The target is a DinB-like domain-containing protein from Propionibacteriaceae, with the sequence: MIPHLELIADGFNRLATELPTLLEGLTTEQLMWQPSPTANHIAWLAWHIARDEDAQMAVITHRTEVYLDGWVERFALPYEPTEMGYGQTIEQVRAFTPPTVELLVDHYLAVAARTSEILSSLSTGDLISIIDDPYRVTVATRLVSILNDGHQHLGQVAYLRGLLG
The binder is a nanobody, and the first current lead has the sequence: QVQLVESGGGLVQVGGSLRLSCVVSGSFSSFFVLGWYRQAPGKRREMVADILLNDYIRYAGSVKGRFTISRDNAKKTSYLQMNNVKPEDTGVYYCRLITGSPYWGQGTQVTVSS

Backbone model:
């Protein structure tokens, strides 16, 4: 793996270590808890982290998302299979099907394994190529964006975990 | 397509040791998470130890310092070394592999007797 990708992979591996740790021991009630009527809950945040990483990496590689291979059925959410949470109303967030920690962790680790596979296969030439989507950014820029979004939401999970006491 | 077979379970005295093995067969990505879970009677299944991507290892707090997870990639085998076992370690131990989908073994019983 080239040094640029080693730095990015370290960031993703920190997500893959920290999210399962933050979820450990939480009950379904705690996962679904909202600190205020308009706040997201931990279950939605954990799902969103995985969905954003999965969907955005799939755009880079032109591969089918991990989520579409059996996870839609396991989650049984009242959402279209292609949704990743952006723009959802708080009513949609509340309608999240109550999950277990095992479901959330298993899903994210499956996504993280795919991310590691993808990063190990990328070249320097791949990093400067333009993604064929409406944003038209380089692969390198997209990888940083995915990582940044994942860690921002991880921070929200950590904060909510702290509020649970 | 992917199969996991646990072995090494059985009866062990409090304070004793036991080594569990999990042989993985079938076709799957070289990027995967491998771990051990357990389920005590009347309780939810819980994580015991995982080997995460890039060989990061997690342990449940209740087993840190007593259990060690390892793997032998050449043999496609995961090991759980259980030392200084306690009555609360009694349960069915499951090997798990995650590589797009989660795969589970059938489980092996560990019973800690006083």
């Amino acid at each position: 793996m080239i040094p640029h990708l080693e730095l990015i992979a370290d960031g993703f591996n920190r997500l893959a270590t920290e999210l399962p740790t933050l979820l450990e021991g939480l009950t379904t009630e705690q996962l679904m808890w909202q600190p205020s009527p308009t706040a997201n809950h931990i279950a939605w945040l954990a799902w969103h982290i995985a969905r954003d990483e999965d969907a955005q990496m799939a755009v880079i590689t032109h591969r089918t998302e991990v989520y579409l291979d059996g996870w839609v059925e396991r989650f049984a959410l009242p959402y279209e299979p292609t949704e990743m949470g952006y723009g959802q109303t708080i009513e949609q967030v509340r309608a999240f099907t109550p999950p277990t920690v095992e479901l959330l962790v298993d899903h994210y680790l499956a996504v993280a394994a795919r991310t590691s596979e993808i990063l190990s296969s990328l070249s320097t030439g791949d990093l400067i190529s333009i993604i064929d989507d409406p944003y038209r950014v380089t692969v390198a820029t997209r990888l940083v964006s995915i990582l940044n979004d994942g860690h921002q939401h991880l921070g929200q999970v950590a904060y909510l975990r702290g509020l649970l006491g | 397509q992917v199969q996991l077979v646990e072995s090494g379970g059985g009866l062990v005295q409090v304070g004793g040791s036991l080594r569990l093995s999990c042989v993985v067969s079938g076709s799957f990505s070289s990027f995967f998470v491998l771990g051990w879970y357990r389920q005590a009677p009347g309780k939810r299944r819980e994580m015991v130890a995982d080997i995460l991507l890039n060989d990061y290892i997690r342990y449940a707090g209740s087993v840190k310092g007593r259990f060690t997870i390892s793997r032998d990639n050449a043999k496609k085998t995961s090991y759980l070394q259980m030392n200084n076992v306690k009555p609360e370690d009694t349960g069915v131990y499951y090997c798990r592999l995650i590589t797009g989908s989660p795969y589970w073994g059938q489980g092996t019983q560990v019973t800690v007797s006083s």
Every structure and every outcome described here is a model's prediction, not a laboratory measurement.

## Variant 1: F31H, Y56M, G100N

Should F31H, Y56M and G100N be adopted together, the target is predicted to be held far more weakly. The current lead stays as it is.

In the lead, the binder's F31 (CDR1) lies against S116, E117 and S120 on a target helix. Y56 (CDR2) only grazes the target's D10 and T17, while the backbone of G100 (CDR3) hydrogen-bonds to the target's W71. With all three edits, the model no longer settles on one way of docking, so no new contacts can be read. One possible reason is that N100 is bulkier than glycine beside the large W71, but the edits are not separated.

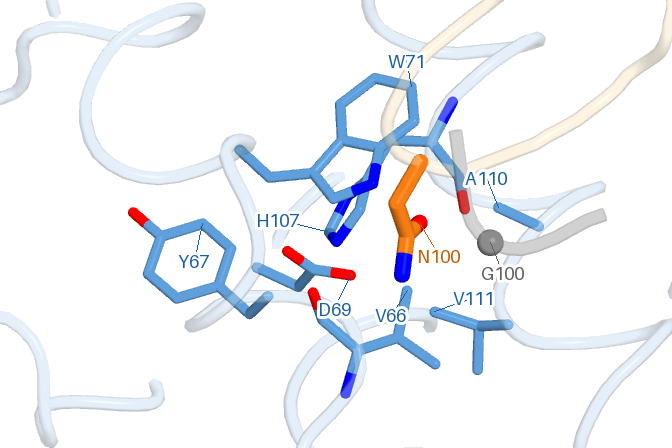
Close-up of G100N laid onto the earlier design's pose, with the old side chain gray, the new one orange and target residues, including V66, W71 and A110, blue. In every panel, a dashed line is a polar contact in that particular model; the description keeps to bonds found in a majority of the models.

## Variant 2: I98Y, G100N, P102G

Introduced into the binder together, I98Y, G100N and P102G give a predicted affinity that is badly compromised. None of them is kept.

All three sit in CDR3. In the lead, I98 fills a spot against the target's D106, L109 and A110, G100 offers its backbone to W71, and P102 rests on that same W71. The model finds no dependable placement for the edited loop. Glycine at 102 gives up the side chain that covers W71, which may contribute, though the blame cannot be divided among the three.

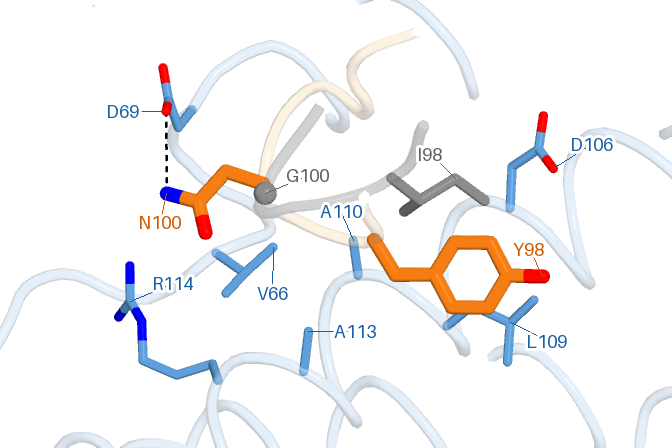
Close-up of I98Y and G100N, with target residues including D106, L109 and A110.

## Variant 3: S29H, F31S, L53I

Record for S29H, F31S and L53I. Predicted outcome: a large loss of affinity. The current lead is unchanged.

S29 (CDR1) has only a slight contact with the target's E117. F31 covers S116, E117 and S120, and L53 (CDR2) sits on A112 and A113. Once edited, the binder has no reliable modelled pose. F31S swaps a broad aromatic ring for a very small side chain, so lost contact area is a plausible cause, but only as part of the trio.

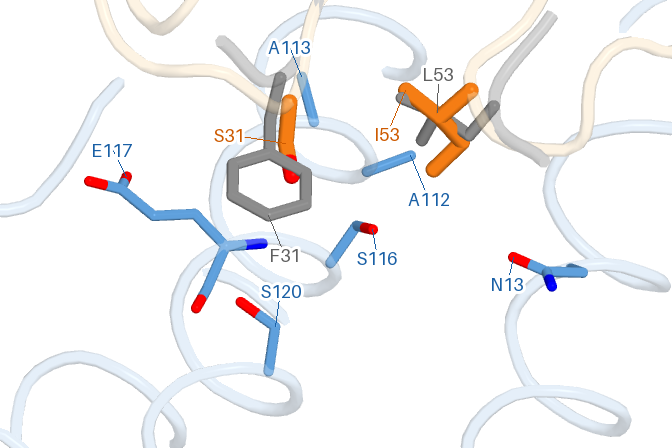
Close-up of F31S and L53I, with target residues including A112, A113, S116 and E117.

## Variant 4: F31R, I98L

Taken as a pair, F31R and I98L appear to disfavor binding strongly, according to the prediction. The lead keeps F31 and I98.

These residues touch different parts of the target: F31 meets S116, E117 and S120, while I98 meets D106, L109 and A110. Neither contact can be traced afterwards, because the predicted pose is uncertain. An arginine might have been expected to welcome the nearby acidic E117, yet the pair fails. The contacts do not show which edit matters more.

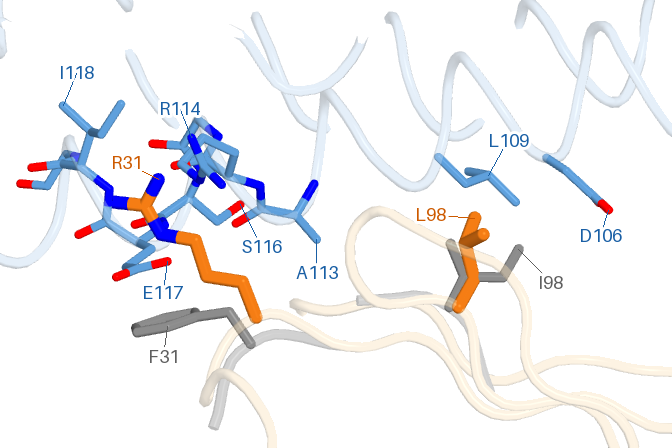
Close-up of F31R and I98L laid onto the earlier design's pose, with target residues including D106, L109, S116 and E117.

## Variant 5: S29R, F31Y, V33L

If the binder is given S29R, F31Y and V33L, it will likely bind the target much worse. All three edits are dropped.

The three belong to CDR1. S29 grazes the target's E117, F31 covers S116, E117 and S120, and V33 presses on L109. The variant leaves the model without a trustworthy interface. Tyrosine keeps the aromatic ring at 31, so losing aromaticity there cannot be the explanation. The larger leucine at 33 may crowd its surroundings, but this trio does not isolate it.

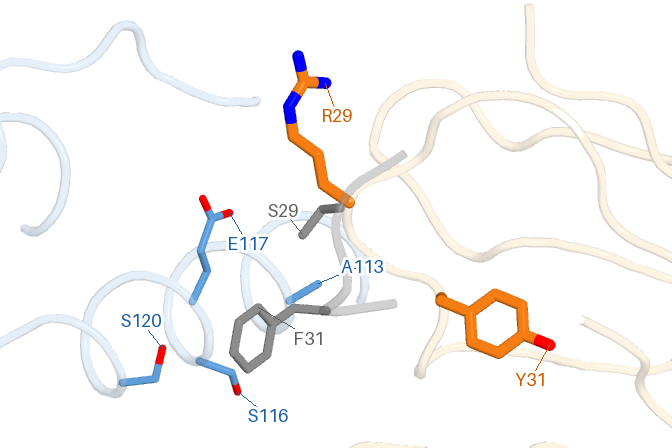
Close-up of S29R and F31Y laid onto the earlier design's pose, with target residues A113, S116, E117 and S120.

## Variant 6: F31H, G100S, S101E

It is F31H, G100S and S101E that are being evaluated, and the resulting binder is predicted to be a far tighter binder of the target than the current lead. All three edits are carried forward.

H31 still lies against the target's S116 and E117, and now also hydrogen-bonds to S116 and S120. In CDR3, S100 lightly touches V66, W71, A110 and R114, and E101 has faint contact with W71 and A110. A side chain that is both aromatic and polar plausibly suits the serines better than phenylalanine does. The gain still belongs to the three edits jointly.

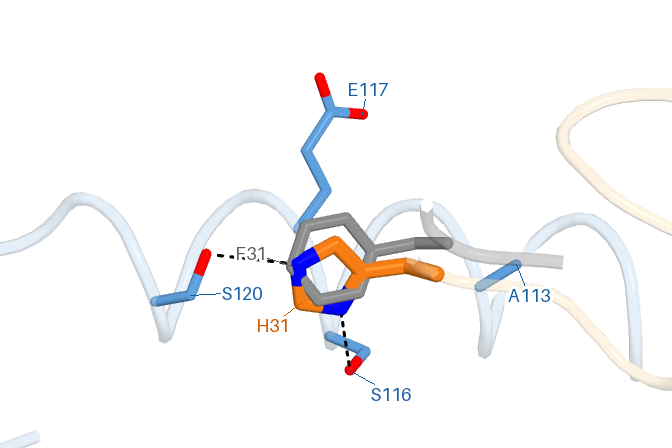
Close-up of F31H, with target residues A113, S116, E117 and S120.

## Variant 7: Y56R

Should Y56R be adopted, the target is predicted to be held more weakly. The current lead retains Y56.

In the lead, Y56 (CDR2) rests on the target's T17. R56 keeps that contact but brings its positive charge close to the target's R14. Repulsion between like charges is the likely reason for the loss, and here the edit stands alone.

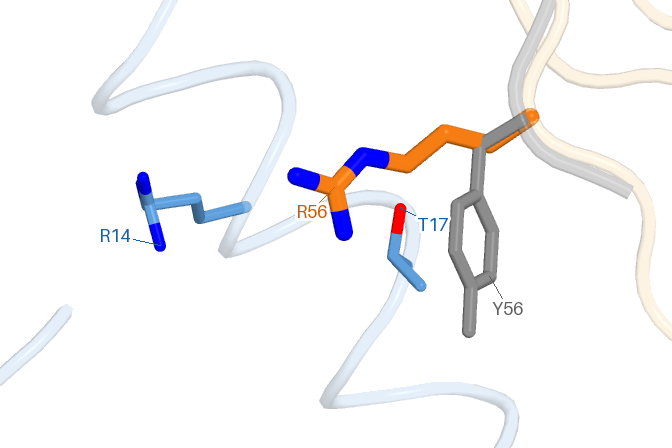
Close-up of Y56R, with target residues R14 and T17.

## Variant 8: L53V, Y56Q, I98Q

Introduced into the binder together, L53V, Y56Q and I98Q give a predicted affinity that is severely compromised. The lead does not change.

L53 sits against the target's A112, A113 and S116, Y56 against T17, and I98 against D106, L109 and A110. The model cannot place the edited binder with confidence. I98Q puts a polar side chain where a greasy one met L109 and A110, a plausible mismatch, although the other two edits may share the damage.

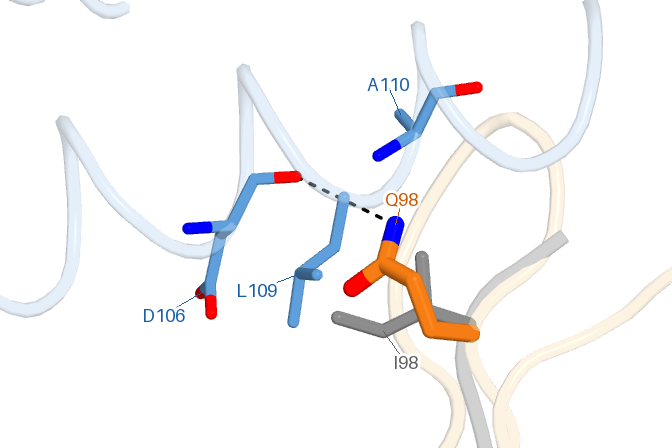
Close-up of I98Q, with target residues D106, L109 and A110.

## Variant 9: N54G, Y56N

Record for N54G and Y56N. Predicted outcome: a gain of affinity. Both edits enter the current lead.

Both positions are in CDR2. G54 loses most of the contact that N54 had with the target's N13. N56, however, stays against T17 and adds a hydrogen bond to it, and the binder's unedited L52 now also presses on L109. The new polar match at T17 probably helps, though the pair was tried only together.

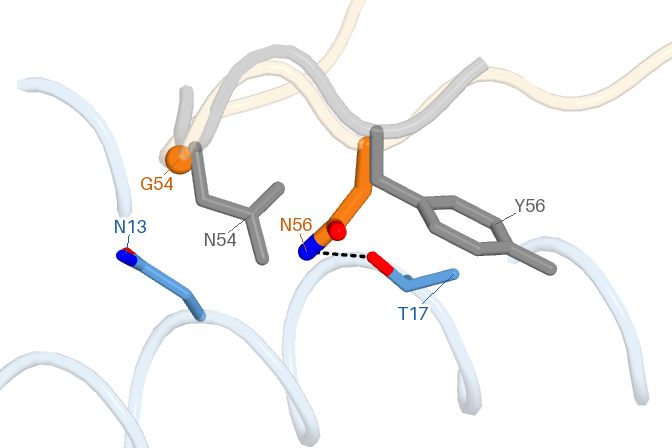
Close-up of N54G and Y56N, with target residues N13 and T17.

## Variant 10: L52V, R96L

Taken together, L52V and R96L appear to disfavor binding, and the predicted loss is large. Neither is retained.

L52 (CDR2) lies on the target's T17 and L109, and R96 (CDR3) forms a salt bridge with D106. The edited binder has no well-defined predicted pose. Leucine has no charge to offer D106, so the loss of that salt bridge is a sensible suspect, but the shorter valine at 52 could matter too.

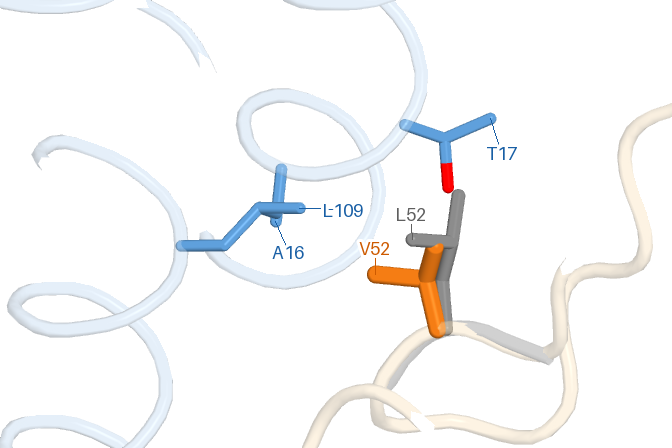
Close-up of L52V laid onto the earlier design's pose, with target residues A16, T17 and L109.

## Variant 11: V33L, I98L, T99W

If the binder is given V33L, I98L and T99W, it will likely bind the target far worse. The lead carries on without them.

V33 presses on the target's L109, I98 on D106, L109 and A110, and T99 (CDR3) makes slight contact with L109, A110 and A113. No firm interface is modelled after the edits. Tryptophan is much larger than threonine, so crowding near those small alanines is a reasonable guess, not an isolated effect.

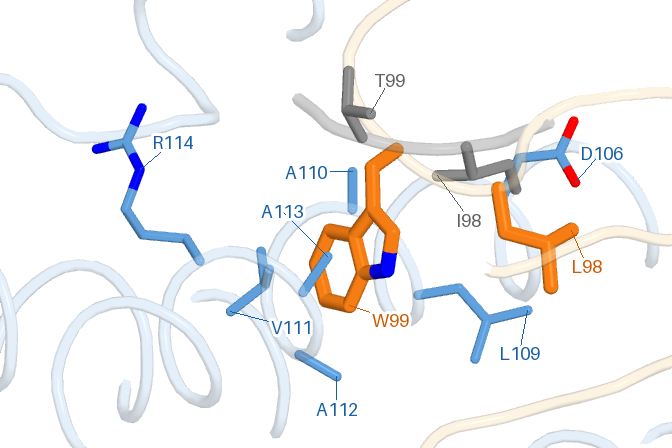
Close-up of I98L and T99W laid onto the earlier design's pose, with target residues including D106, L109, A110 and A113.

## Variant 12: Y59N, I98K, E101Y

It is Y59N, I98K and E101Y that are being evaluated, and the resulting binder is predicted to be a much looser binder of the target than the current lead. The edits are set aside.

Y59 (CDR2) only brushes the target's E24, in a loop, and E101 only brushes W71 and A110. I98 is the substantial contact, against D106, L109 and A110. The model gives no dependable pose for the variant. A charged lysine probably fits poorly against L109 and A110, even with the acidic D106 nearby, but the trio leaves this unproven.

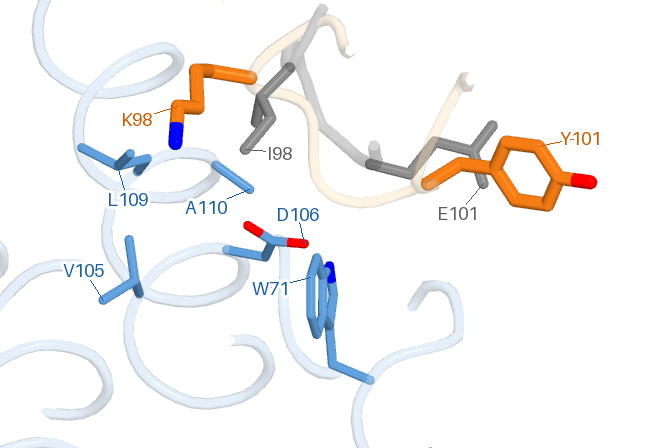
Close-up of I98K and E101Y laid onto the earlier design's pose, with target residues W71, V105, D106, L109 and A110.

## Variant 13: F32M

Should F32M be adopted, the target is predicted to be held more weakly. F32 remains in the lead.

F32 (CDR1) has only a light contact with the target's A113, and M32 has no lasting one. Elsewhere, the binder's P102 gains contact with D106 and loses it with R74. These shifts are small and do not clearly explain the loss.

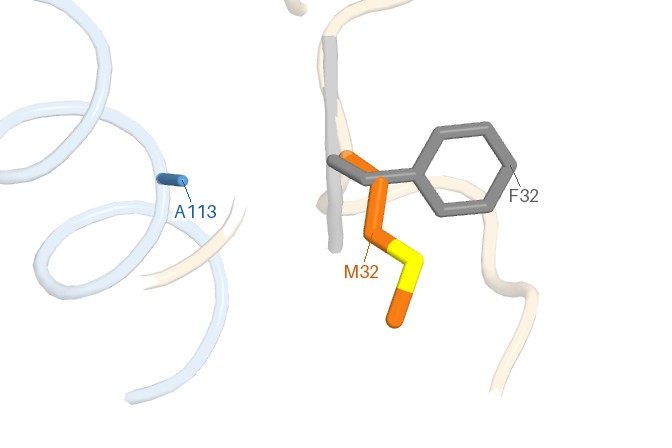
Close-up of F32M, with target residue A113.

## Variant 14: H31Q

Introduced into the binder, H31Q gives a predicted affinity that is greatly compromised. The lead keeps H31.

Q31 still meets the target's S116 and E117 and still hydrogen-bonds to S116, but the bond to S120 is gone. P102 also loses its contact with R74. Glutamine is polar but not aromatic, so it may replace only part of what histidine provides. The predicted drop seems larger than these contact changes alone would suggest.

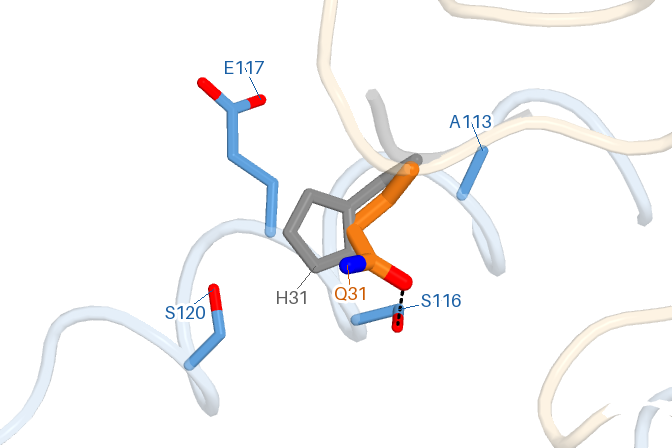
Close-up of H31Q, with target residues A113, S116, E117 and S120.

## Variant 15: Y59R

Record for Y59R. Predicted outcome: essentially no change in affinity. The current lead stays as it is, with Y59.

Y59 has only a faint contact with the target's E24, and R59 makes no steady contact at all. The arginine does not capture the acidic E24. With so little contact to lose, a neutral result is unsurprising.

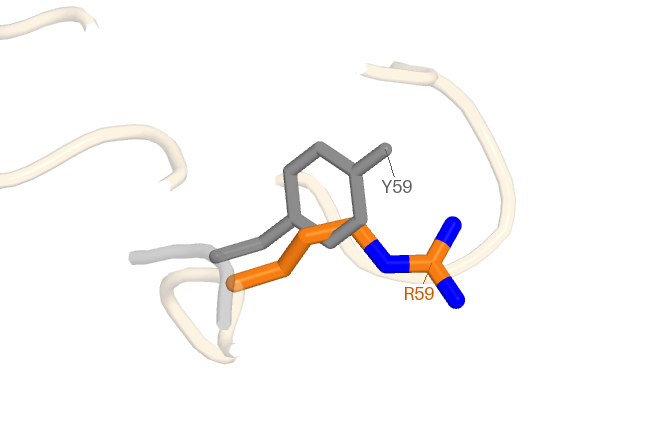
Close-up of Y59R, with no target residue close enough to be drawn.

## Variant 16: R96K

Taken on its own, R96K appears to favor binding in the prediction. K96 joins the current lead.

Like R96, K96 forms a salt bridge with the target's D106. The binder's R58 (CDR2) also gains a hydrogen bond to T21. Keeping the positive charge explains why the central contact survives; why lysine ranks above arginine is less clear, though the added bond at T21 may contribute.

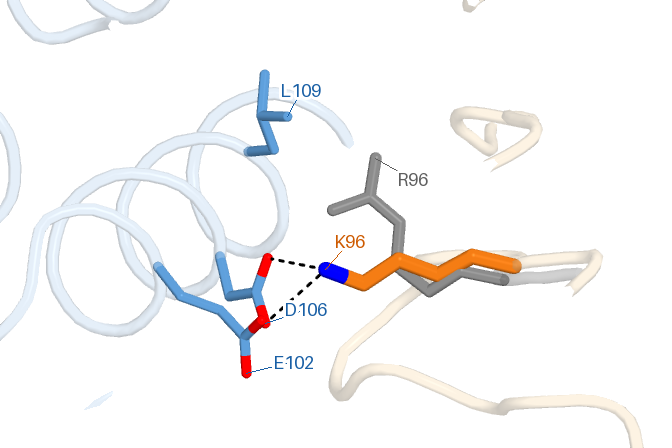
Close-up of R96K, with target residues E102, D106 and L109.

## Variant 17: V33I

If the binder is given V33I, it will likely bind the target about as well as before. The lead keeps V33.

Both V33 and I33 press on the target's L109. Around them, L53 trades contact with A113 for contact with N13, and N56 gains contact with T17. Isoleucine is only slightly larger than valine and equally greasy, which probably explains the similar result.

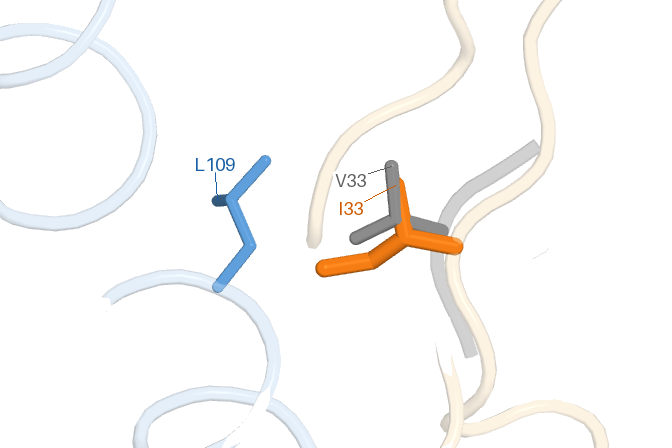
Close-up of V33I, with target residue L109.

## Variant 18: T99A, P102F

It is T99A and P102F that are being evaluated, and the resulting binder is predicted to be a far looser binder of the target than the current lead. Neither edit is kept.

F102 still covers the target's W71 and R74 but loses D106, while A99 keeps faint contact with A110 and A113. The wider changes are greater: R45 loses its salt bridge with E102, R58 its hydrogen bond to T21, and I98 its contact with D106. E101 also comes near the like-charged D69. The bulk of phenylalanine may disturb the loop, though T99A came with it.

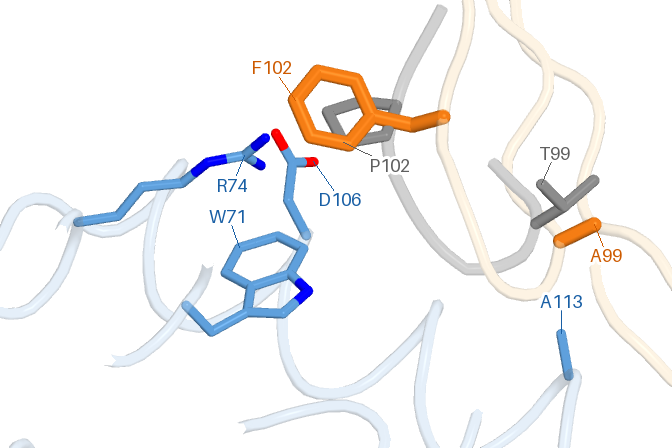
Close-up of T99A and P102F, with target residues W71, R74, D106 and A113.

## The best design

The best design overall is the lead that R96K produced. It carries F31H, N54G, Y56N, R96K, G100S and S101E, and is predicted to bind far better than the starting design: QVQLVESGGGLVQVGGSLRLSCVVSGSFSSHFVLGWYRQAPGKRREMVADILLGDNIRYAGSVKGRFTISRDNAKKTSYLQMNNVKPEDTGVYYCKLITSEPYWGQGTQVTVSS

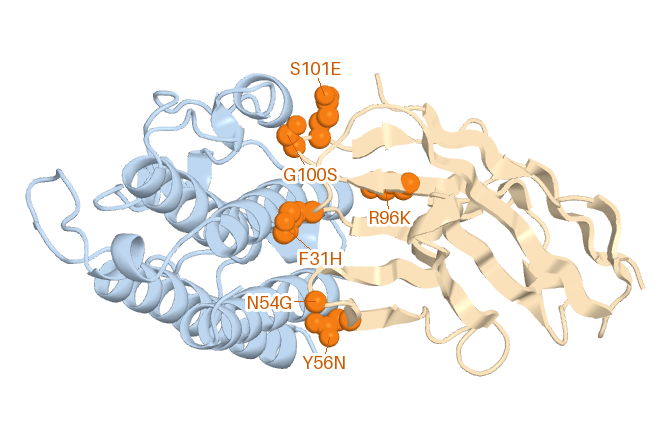
The whole final complex, with the target pale blue, the binder pale orange and the side chains that differ from the start shown as orange spheres.

## What this target wants from a binder

The predictions favor a greasy center ringed by polar and charged contacts. At the center, the binder's V33, L52, L53 and I98 meet the target's L109 and neighboring alanines. Position 33 accepts valine or isoleucine. Replacements at 52, 53 and 98 all fail, but always in company, so keeping leucine, leucine and isoleucine is cautious advice rather than a proven rule.

Charge matters around that center. Position 96 should be positive to pair with D106, with lysine preferred over arginine. R45 pairs with E102, and E101 in the final model pairs with R74. Position 56 favors a small polar side chain such as asparagine for T17, and disfavors arginine, which approaches R14. R58 reaches T17, P20 and T21, and was never varied.

At position 31, histidine suits S116, E117 and S120, and glutamine is a poor substitute. At 100, serine appears in the best design, while asparagine fails twice alongside other edits. P102 is worth keeping against W71, R74 and D106, and F32 is worth keeping despite its slight contact. Position 59 looks tolerant of arginine.

The main things to avoid are a positive charge near R14, loss of the positive charge facing D106 and, more tentatively, bulky or polar replacements in the tightly shared CDR3 surface.